Interviewer: The target is a thermonuclease family protein from Roseobacteraceae, possibly a single domain of it: MVDGDTLWLGRIKVRLNGIDAPERGQPRFAAATRALRDVTRGQVVTRRLNGEKSYDRYIGSCFVGSVDVAAFVIASGNALDCARYSGGRYRSLETQEARRYITQAPYC

The starting binder is an antibody Fv, numbered sequentially along each chain: VH: QVQLVESGGGVVQPGRSLRLSCAASGFTFSDFDMHWVRQAPGKGLEWVAVIWYDGGKKYYTDSVKGRFTISRDNSKNTLYLQMNTLRAEDTAVYYCARLASLYNGSEEHLQAVWGKGTTVTVSS VL: DIQMTQSPSSLSASVGDRVTITCRASQSIFLVLNWYQQKPGKAPKLLIYAADRLASGVPSRFSGSGSGTDFTLTISSLQPEDFATYYCQQVFSYPFTFGGGTKVEIK

Where does it sit?

Designer: All structures and binding outcomes here come from computer prediction rather than measurement. The site centres on the target's Ser66, Val67 and Asp68 loop, flanked by strand residues Phe63 and Val64 and helical residues including Val39, Phe72, Ala75 and Leu93. Heavy-chain CDR-H3 runs from that loop to the target's Arg89 and Leu93, while the three light-chain CDRs cover the loop and neighbouring helices.

Interviewer: How does heavy-chain Leu102Trp fare against the starting design?

Designer: It is predicted to fare worse. This CDR-H3 leucine packs against target Val67 and Leu93 and makes a backbone hydrogen bond with Asp68. The mutant has no reliable pose, so the contacts cannot say why. The start remains the running best.

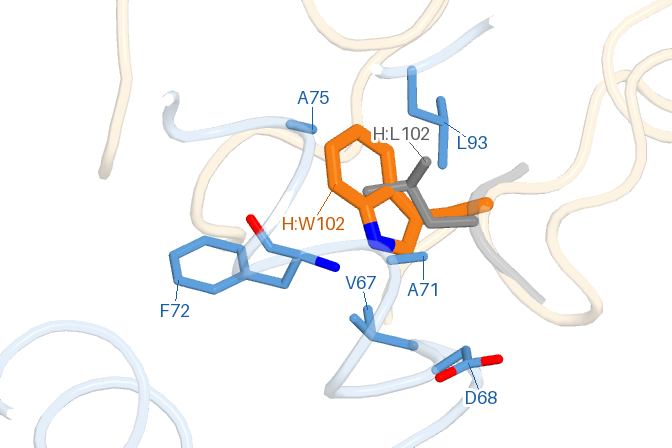
Heavy-chain Leu102Trp near target Val67, Asp68 and Leu93, with the old side chain gray, the new one orange and target residues blue. Here and below, any dashes link polar atoms that lie close in one sampled model; the text follows the consensus of the predictions, so the two can differ.

Interviewer: Is heavy-chain Tyr103Lys going to bind worse?

Designer: No, far better by prediction, and it becomes the running best. The tyrosine rests against target Phe63 and shares a backbone hydrogen bond with Ser66. Lysine keeps only that bond. The aromatic contact appears dispensable, though losing it does not explain the gain.

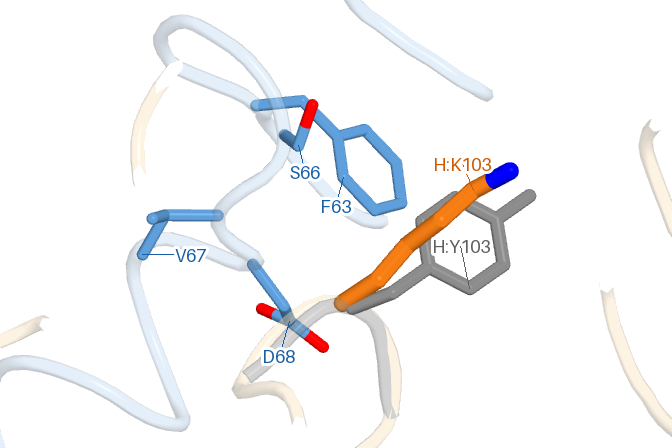
Heavy-chain Tyr103Lys beside target Phe63, Ser66 and Asp68.

Interviewer: Would you label heavy-chain Lys103Gln a gain, a loss or neutral?

Designer: A large predicted loss. Glutamine drops the bond to target Ser66 and only grazes the site. Heavy-chain Leu102 picks up target Phe72, but light-chain Phe92 loses its backbone bond to Ser66, light-chain Phe96 its packing there, and light-chain Val32 its contact with Val67. I infer that both chains' hold on this loop is sensitive to one position. Lysine stays.

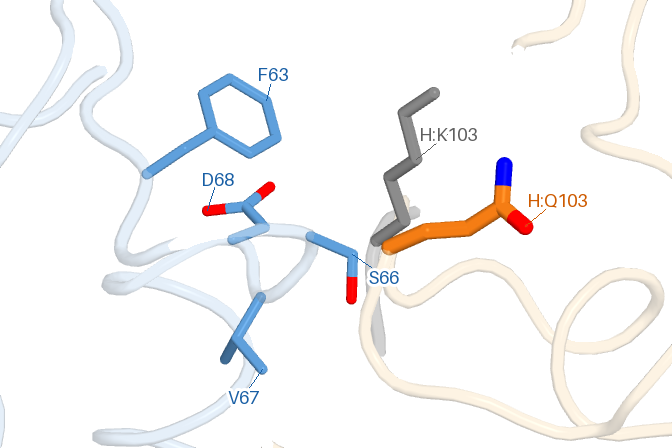
Heavy-chain Lys103Gln beside target Phe63, Ser66 and Asp68.

Interviewer: How does heavy-chain Leu102Ile + Asn104Leu + Leu110Tyr with light-chain Leu31Met affect the favourability of binding?

Designer: Computed favourability drops sharply. In the running best, both heavy-chain leucines contact target Leu93, heavy-chain Asn104 brushes Arg89, and light-chain Leu31, in CDR-L1, lies against Phe72, Ala75 and Ser76. The mutant cannot be placed with confidence. Reshaping several hydrophobic contacts may spoil the fit, but no single edit can be blamed.

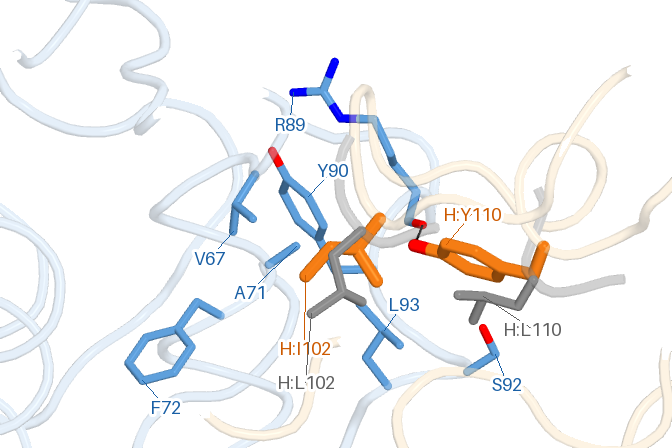
Heavy-chain Leu102Ile + Leu110Tyr near target Val67, Phe72 and Leu93.

Interviewer: Up, down or flat for heavy-chain Glu107Asp with light-chain Val91Thr + Tyr94Arg + Phe96His?

Designer: Well down, in the prediction. Heavy-chain Glu107 packs against target Ser92, and aspartate has a shorter reach. The three light-chain residues, all in CDR-L3, touch target Ser66, only Phe96 firmly, and all become more polar. Either change could matter, but the resulting pose is too uncertain to tell.

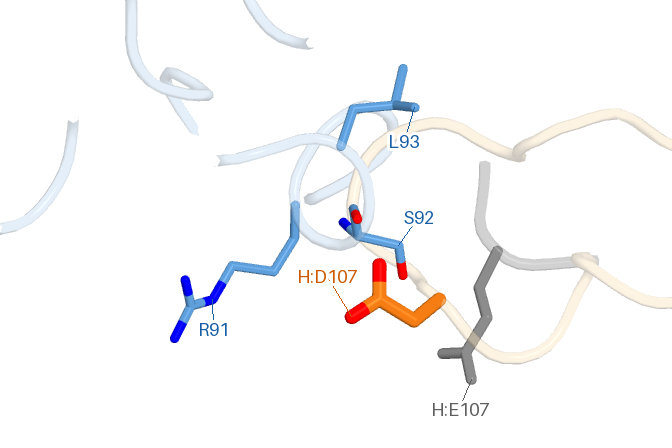
Heavy-chain Glu107Asp, overlaid on the earlier design's pose, near target Ser92 and Leu93.

Interviewer: How does heavy-chain Leu110Phe compare with the running best?

Designer: Its predicted binding is far worse. Both side chains contact target Leu93, but with phenylalanine the binder shifts. The rigid ring probably cannot occupy the leucine's space without moving its surroundings, so keeping a contact need not mean keeping the fit.

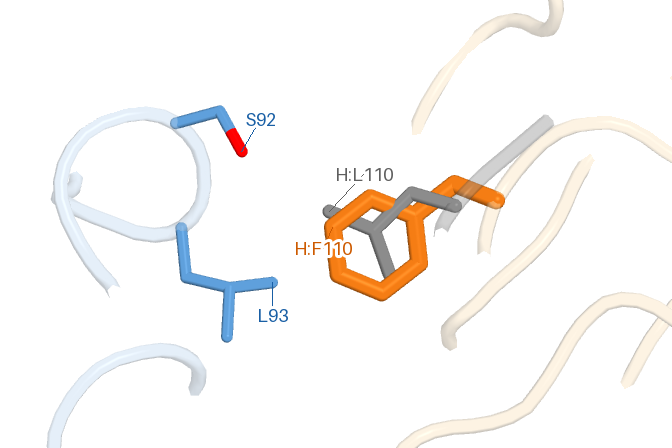
Heavy-chain Leu110Phe beside target Ser92 and Leu93.

Interviewer: Will heavy-chain Gly105Leu with light-chain Leu31Ala + Arg53Gln + Phe92Tyr bind worse?

Designer: Yes, it is expected to be much worse, and no dependable pose emerges. Heavy-chain Gly105 skims target Ala71, Arg89, Tyr90 and Leu93, where leucine might crowd. In the light chain, alanine offers less surface to target Phe72, and glutamine may not reproduce the hydrogen bonds from CDR-L2 Arg53 to the target's Ala75 and Leu93 backbone. Tyrosine adds a hydroxyl to a ring lying on target Val64 and Val67. These suspects cannot be separated.

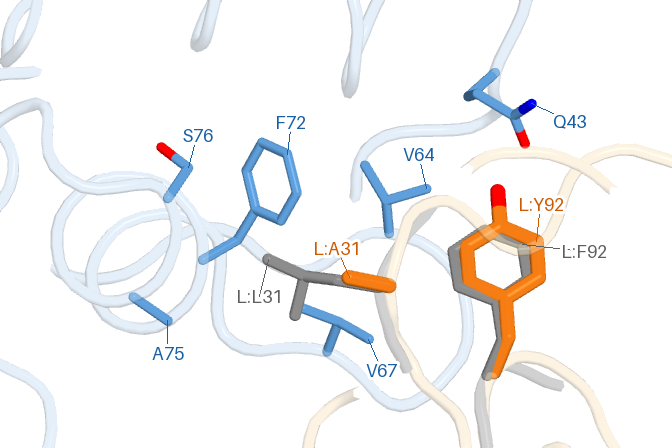
Light-chain Phe92Tyr + Leu31Ala, overlaid on the earlier design's pose, near target Val64, Val67 and Phe72.

Interviewer: Gain, loss or neutral for heavy-chain Trp52Ser + Leu102Trp with light-chain Leu31Phe + Val32Ile?

Designer: A predicted gain, and the new running best. Heavy-chain Leu102 has been packing only against target Leu93; tryptophan covers Val67, Ala71 and Ala75 too, and keeps the Asp68 backbone bond. Light-chain Phe31 retains target Phe72, Ala75 and Ser76, and light-chain Ile32 retains Val67. Heavy-chain position 52, in CDR-H2, has no consistent contact either way.

A broad ring plausibly suits that hydrophobic patch. Yet the same tryptophan fares worse alone in the starting design, so its value seems to depend on context, and the credit belongs to the combination.

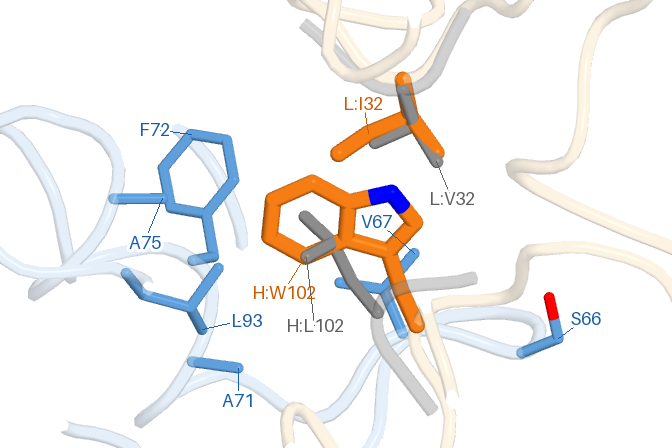
Heavy-chain Leu102Trp and light-chain Val32Ile near target Val67, Ala71, Ala75 and Leu93.

Interviewer: What happens to the favourability of binding with heavy-chain Lys103Gly and light-chain Phe31Asp + Ser93Arg?

Designer: It falls steeply in the model, with no trustworthy pose. Glycine could loosen the backbone that bonds to target Ser66, and aspartate puts a charge where a ring meets target Phe72 and Ala75. Light-chain Ser93 only brushes target Gly65 and Ser66, and arginine is much bulkier. Any of these could contribute.

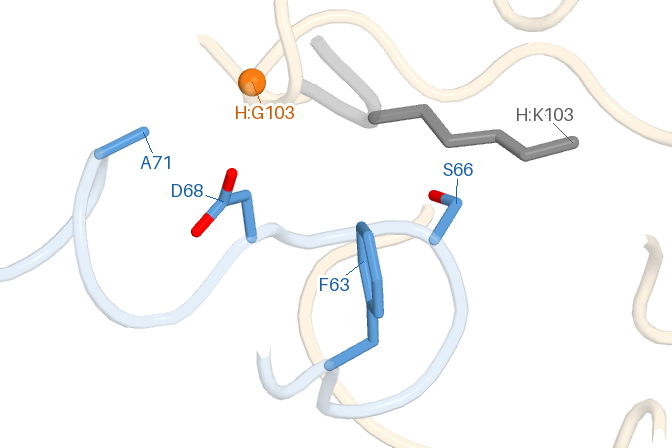
Heavy-chain Lys103Gly near target Phe63, Ser66 and Asp68.

Interviewer: Is it up, down or flat with heavy-chain Gly105Asp + Ser106Leu and light-chain Arg53Ala + Tyr94Phe?

Designer: Predicted binding is far down, and the placement is uncertain. Both small heavy-chain residues lie lightly against target Arg89 and Ser92, and both grow. Light-chain Tyr94, against target Ser66, loses its hydroxyl. Alanine also cannot make the side-chain hydrogen bonds that light-chain Arg53 offers the target backbone, a plausible but unisolated cost.

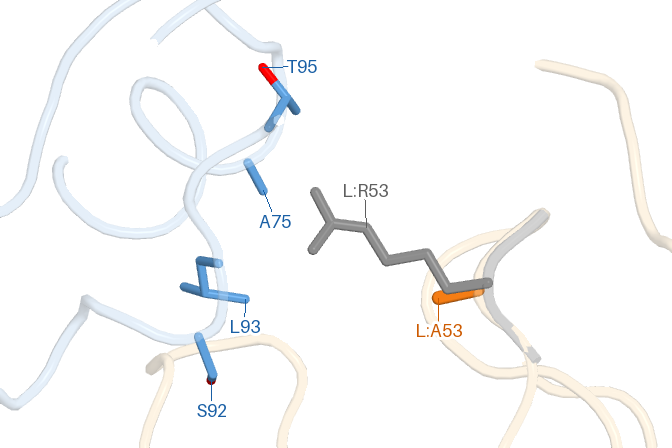
Light-chain Arg53Ala, overlaid on the earlier design's pose, near target Ala75, Ser92 and Leu93.

Interviewer: How does light-chain Phe31Ile + Val91Thr + Phe92Tyr fare?

Designer: Much worse than the running best, as modelled. Isoleucine keeps the same helix contacts, but threonine loses the hydrogen bond to target Ser66. Tyrosine holds target Val67 while giving up Val64 and the bonds to Ser66. Heavy-chain Glu107 gains a bond to target Ser92, but heavy-chain Trp102 leaves Leu93 and light-chain Phe96 leaves Ser66. The weakened hold on the target loop looks the likeliest cause.

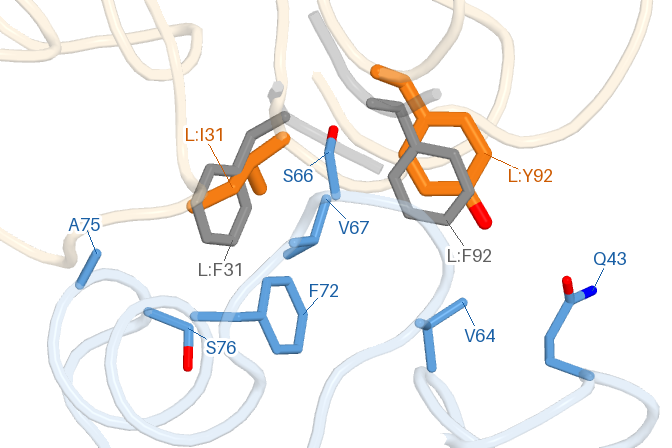
Light-chain Phe92Tyr + Phe31Ile near target Val64, Ser66, Val67 and Phe72.

Interviewer: Is heavy-chain Lys103Glu with light-chain Phe92Trp + Phe96Trp going to bind worse?

Designer: No, it is predicted to bind better and takes over as the running best. Glutamate keeps the backbone bond to target Ser66 despite the reversed charge. Light-chain Trp92 gives up its Ser66 bonds but reaches target Val39 as well as Val64 and Val67, while light-chain Trp96 only grazes Ser66. Heavy-chain Asn104 gains a bond to target Arg89; light-chain Ile32 loses its Val67 contact and light-chain Val91 its Ser66 bond. Wider coverage of the valines may outweigh those losses, though no edit is isolated.

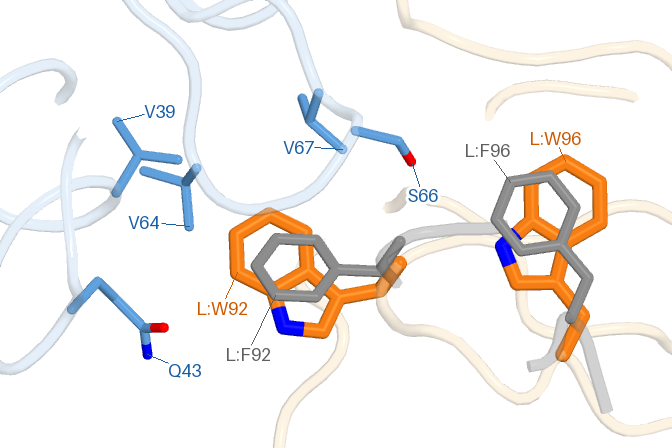
Light-chain Phe92Trp + Phe96Trp near target Val39, Val64, Ser66 and Val67.

Interviewer: How would you label heavy-chain Gly105Ala + Ser106Pro with light-chain Phe30Tyr + Phe31Leu?

Designer: As a large computed loss, without a settled pose. The heavy-chain edits restrict the CDR-H3 backbone beside target Arg89 and Ser92. Light-chain Phe30, against target Asp38, Val39 and Phe72, gains a hydroxyl, and its neighbour loses the ring facing Phe72. Leucine serves there in earlier designs, so I suspect the other edits or the combination.

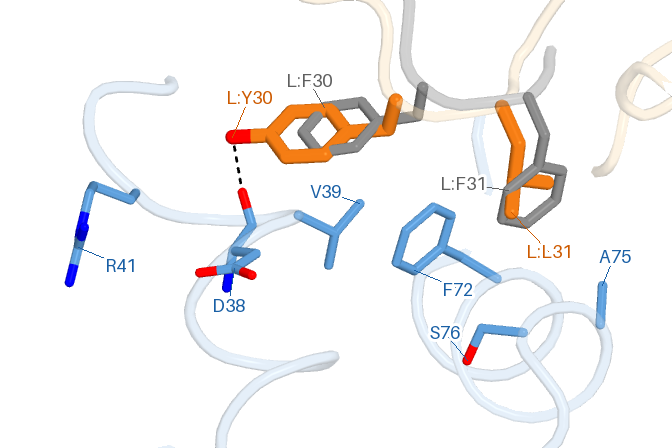
Light-chain Phe30Tyr + Phe31Leu near target Asp38, Val39, Phe72 and Ala75.

Interviewer: How is the favourability of binding affected by heavy-chain Gly105Ser + Glu107Asn with light-chain Phe30Ala?

Designer: It is predicted to drop a long way, and the pose is unresolved. Alanine removes the ring covering target Val39 and Phe72, asparagine shortens and neutralises the side chain against target Ser92, and serine adds bulk near target Tyr90. Every mutant replacing this glycine loses, but always alongside other edits.

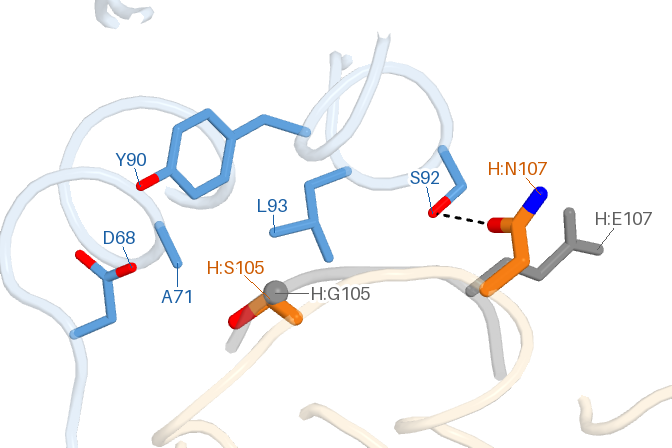
Heavy-chain Gly105Ser + Glu107Asn near target Tyr90, Ser92 and Leu93.

Interviewer: Up, down or flat for light-chain Arg53Thr + Val91Phe + Tyr94Val?

Designer: Sharply down, by prediction, with no convincing pose. Light-chain Arg53 now bonds to the backbone of target Ala75, Ser92 and Leu93, a span threonine is probably too short to cover. The other edits add a ring beside target Ser66 and Val67 and remove one resting on Ser66, so the blame stays open.

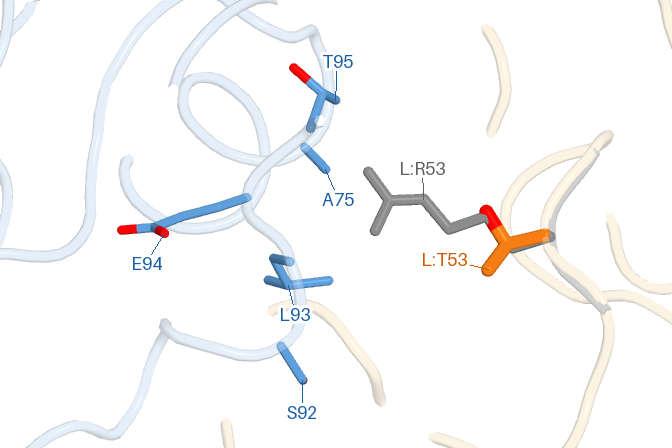
Light-chain Arg53Thr, overlaid on the earlier design's pose, near target Ala75, Ser92 and Leu93.

Interviewer: How does heavy-chain Trp102Phe with light-chain Ile32Thr + Tyr94Phe compare?

Designer: It is expected to fare far worse. Heavy-chain Phe102 keeps target Val67 and the Asp68 bond but loses Ala71, Ala75 and Leu93. Light-chain Thr32 loses a faint touch on target Phe72, while light-chain Phe94 still meets Ser66. Heavy-chain Asn104's bond to target Arg89 and light-chain Phe30's contact with Val39 also disappear. The smaller ring may underfill the patch, though the other edits could share responsibility.

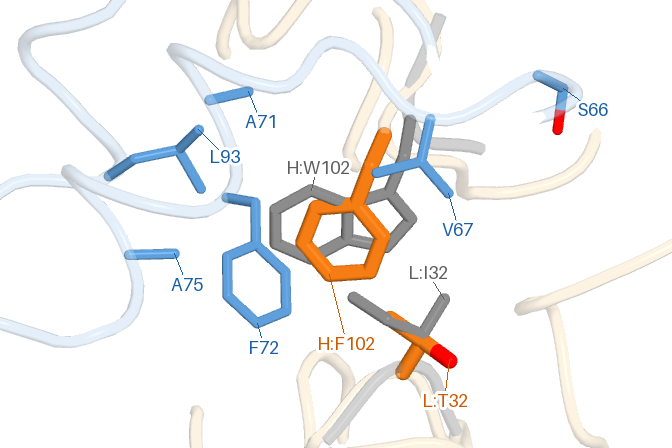
Heavy-chain Trp102Phe and light-chain Ile32Thr near target Val67, Ala71, Ala75 and Leu93.

Interviewer: Which design is best overall?

Designer: The one carrying heavy-chain Trp52Ser + Leu102Trp + Tyr103Glu and light-chain Leu31Phe + Val32Ile + Phe92Trp + Phe96Trp. It is predicted to bind far better than the start, with a confidently modelled interface: VH: QVQLVESGGGVVQPGRSLRLSCAASGFTFSDFDMHWVRQAPGKGLEWVAVISYDGGKKYYTDSVKGRFTISRDNSKNTLYLQMNTLRAEDTAVYYCARLASWENGSEEHLQAVWGKGTTVTVSS VL: DIQMTQSPSSLSASVGDRVTITCRASQSIFFILNWYQQKPGKAPKLLIYAADRLASGVPSRFSGSGSGTDFTLTISSLQPEDFATYYCQQVWSYPWTFGGGTKVEIK

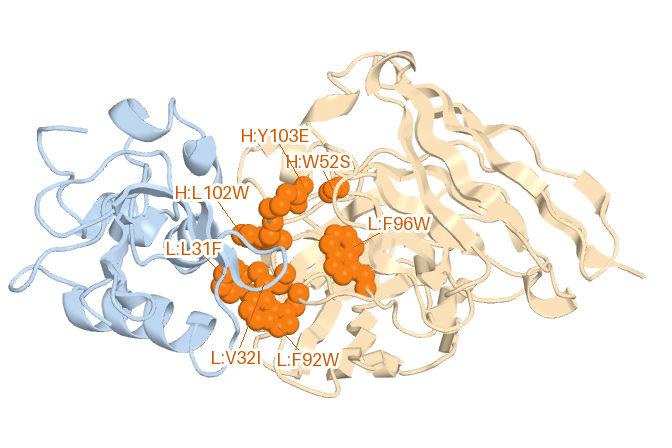
The final complex, with the target pale blue, the binder pale orange and side chains that differ from the start as orange spheres.

Interviewer: What does this target want from a binder?

Designer: The predictions favour broad hydrophobic coverage supported by backbone hydrogen bonds. In this combination, that means heavy-chain Trp102 over target Val67, Ala71, Ala75 and Leu93, light-chain Trp92 over the three target valines, and light-chain Phe30 and Phe31 around target Phe72. Heavy-chain Leu110 meets target Leu93, and light-chain Tyr94 meets Ser66.

On the polar side, they favour keeping heavy-chain backbone bonds from position 102 to target Asp68 and from 103 to Ser66. Lysine and glutamate both support the latter, so no particular charge seems required. Light-chain Arg53 supplies long-reaching donors for the target backbone, while heavy-chain Asn104 and Glu107 hold target Arg89 and Ser92.

The clearest things to avoid are glutamine at heavy-chain 103 and phenylalanine at heavy-chain 110. Replacing heavy-chain Gly105, shortening light-chain Arg53 or putting tyrosine at light-chain 92 also accompanies large predicted losses, though only in combined edits.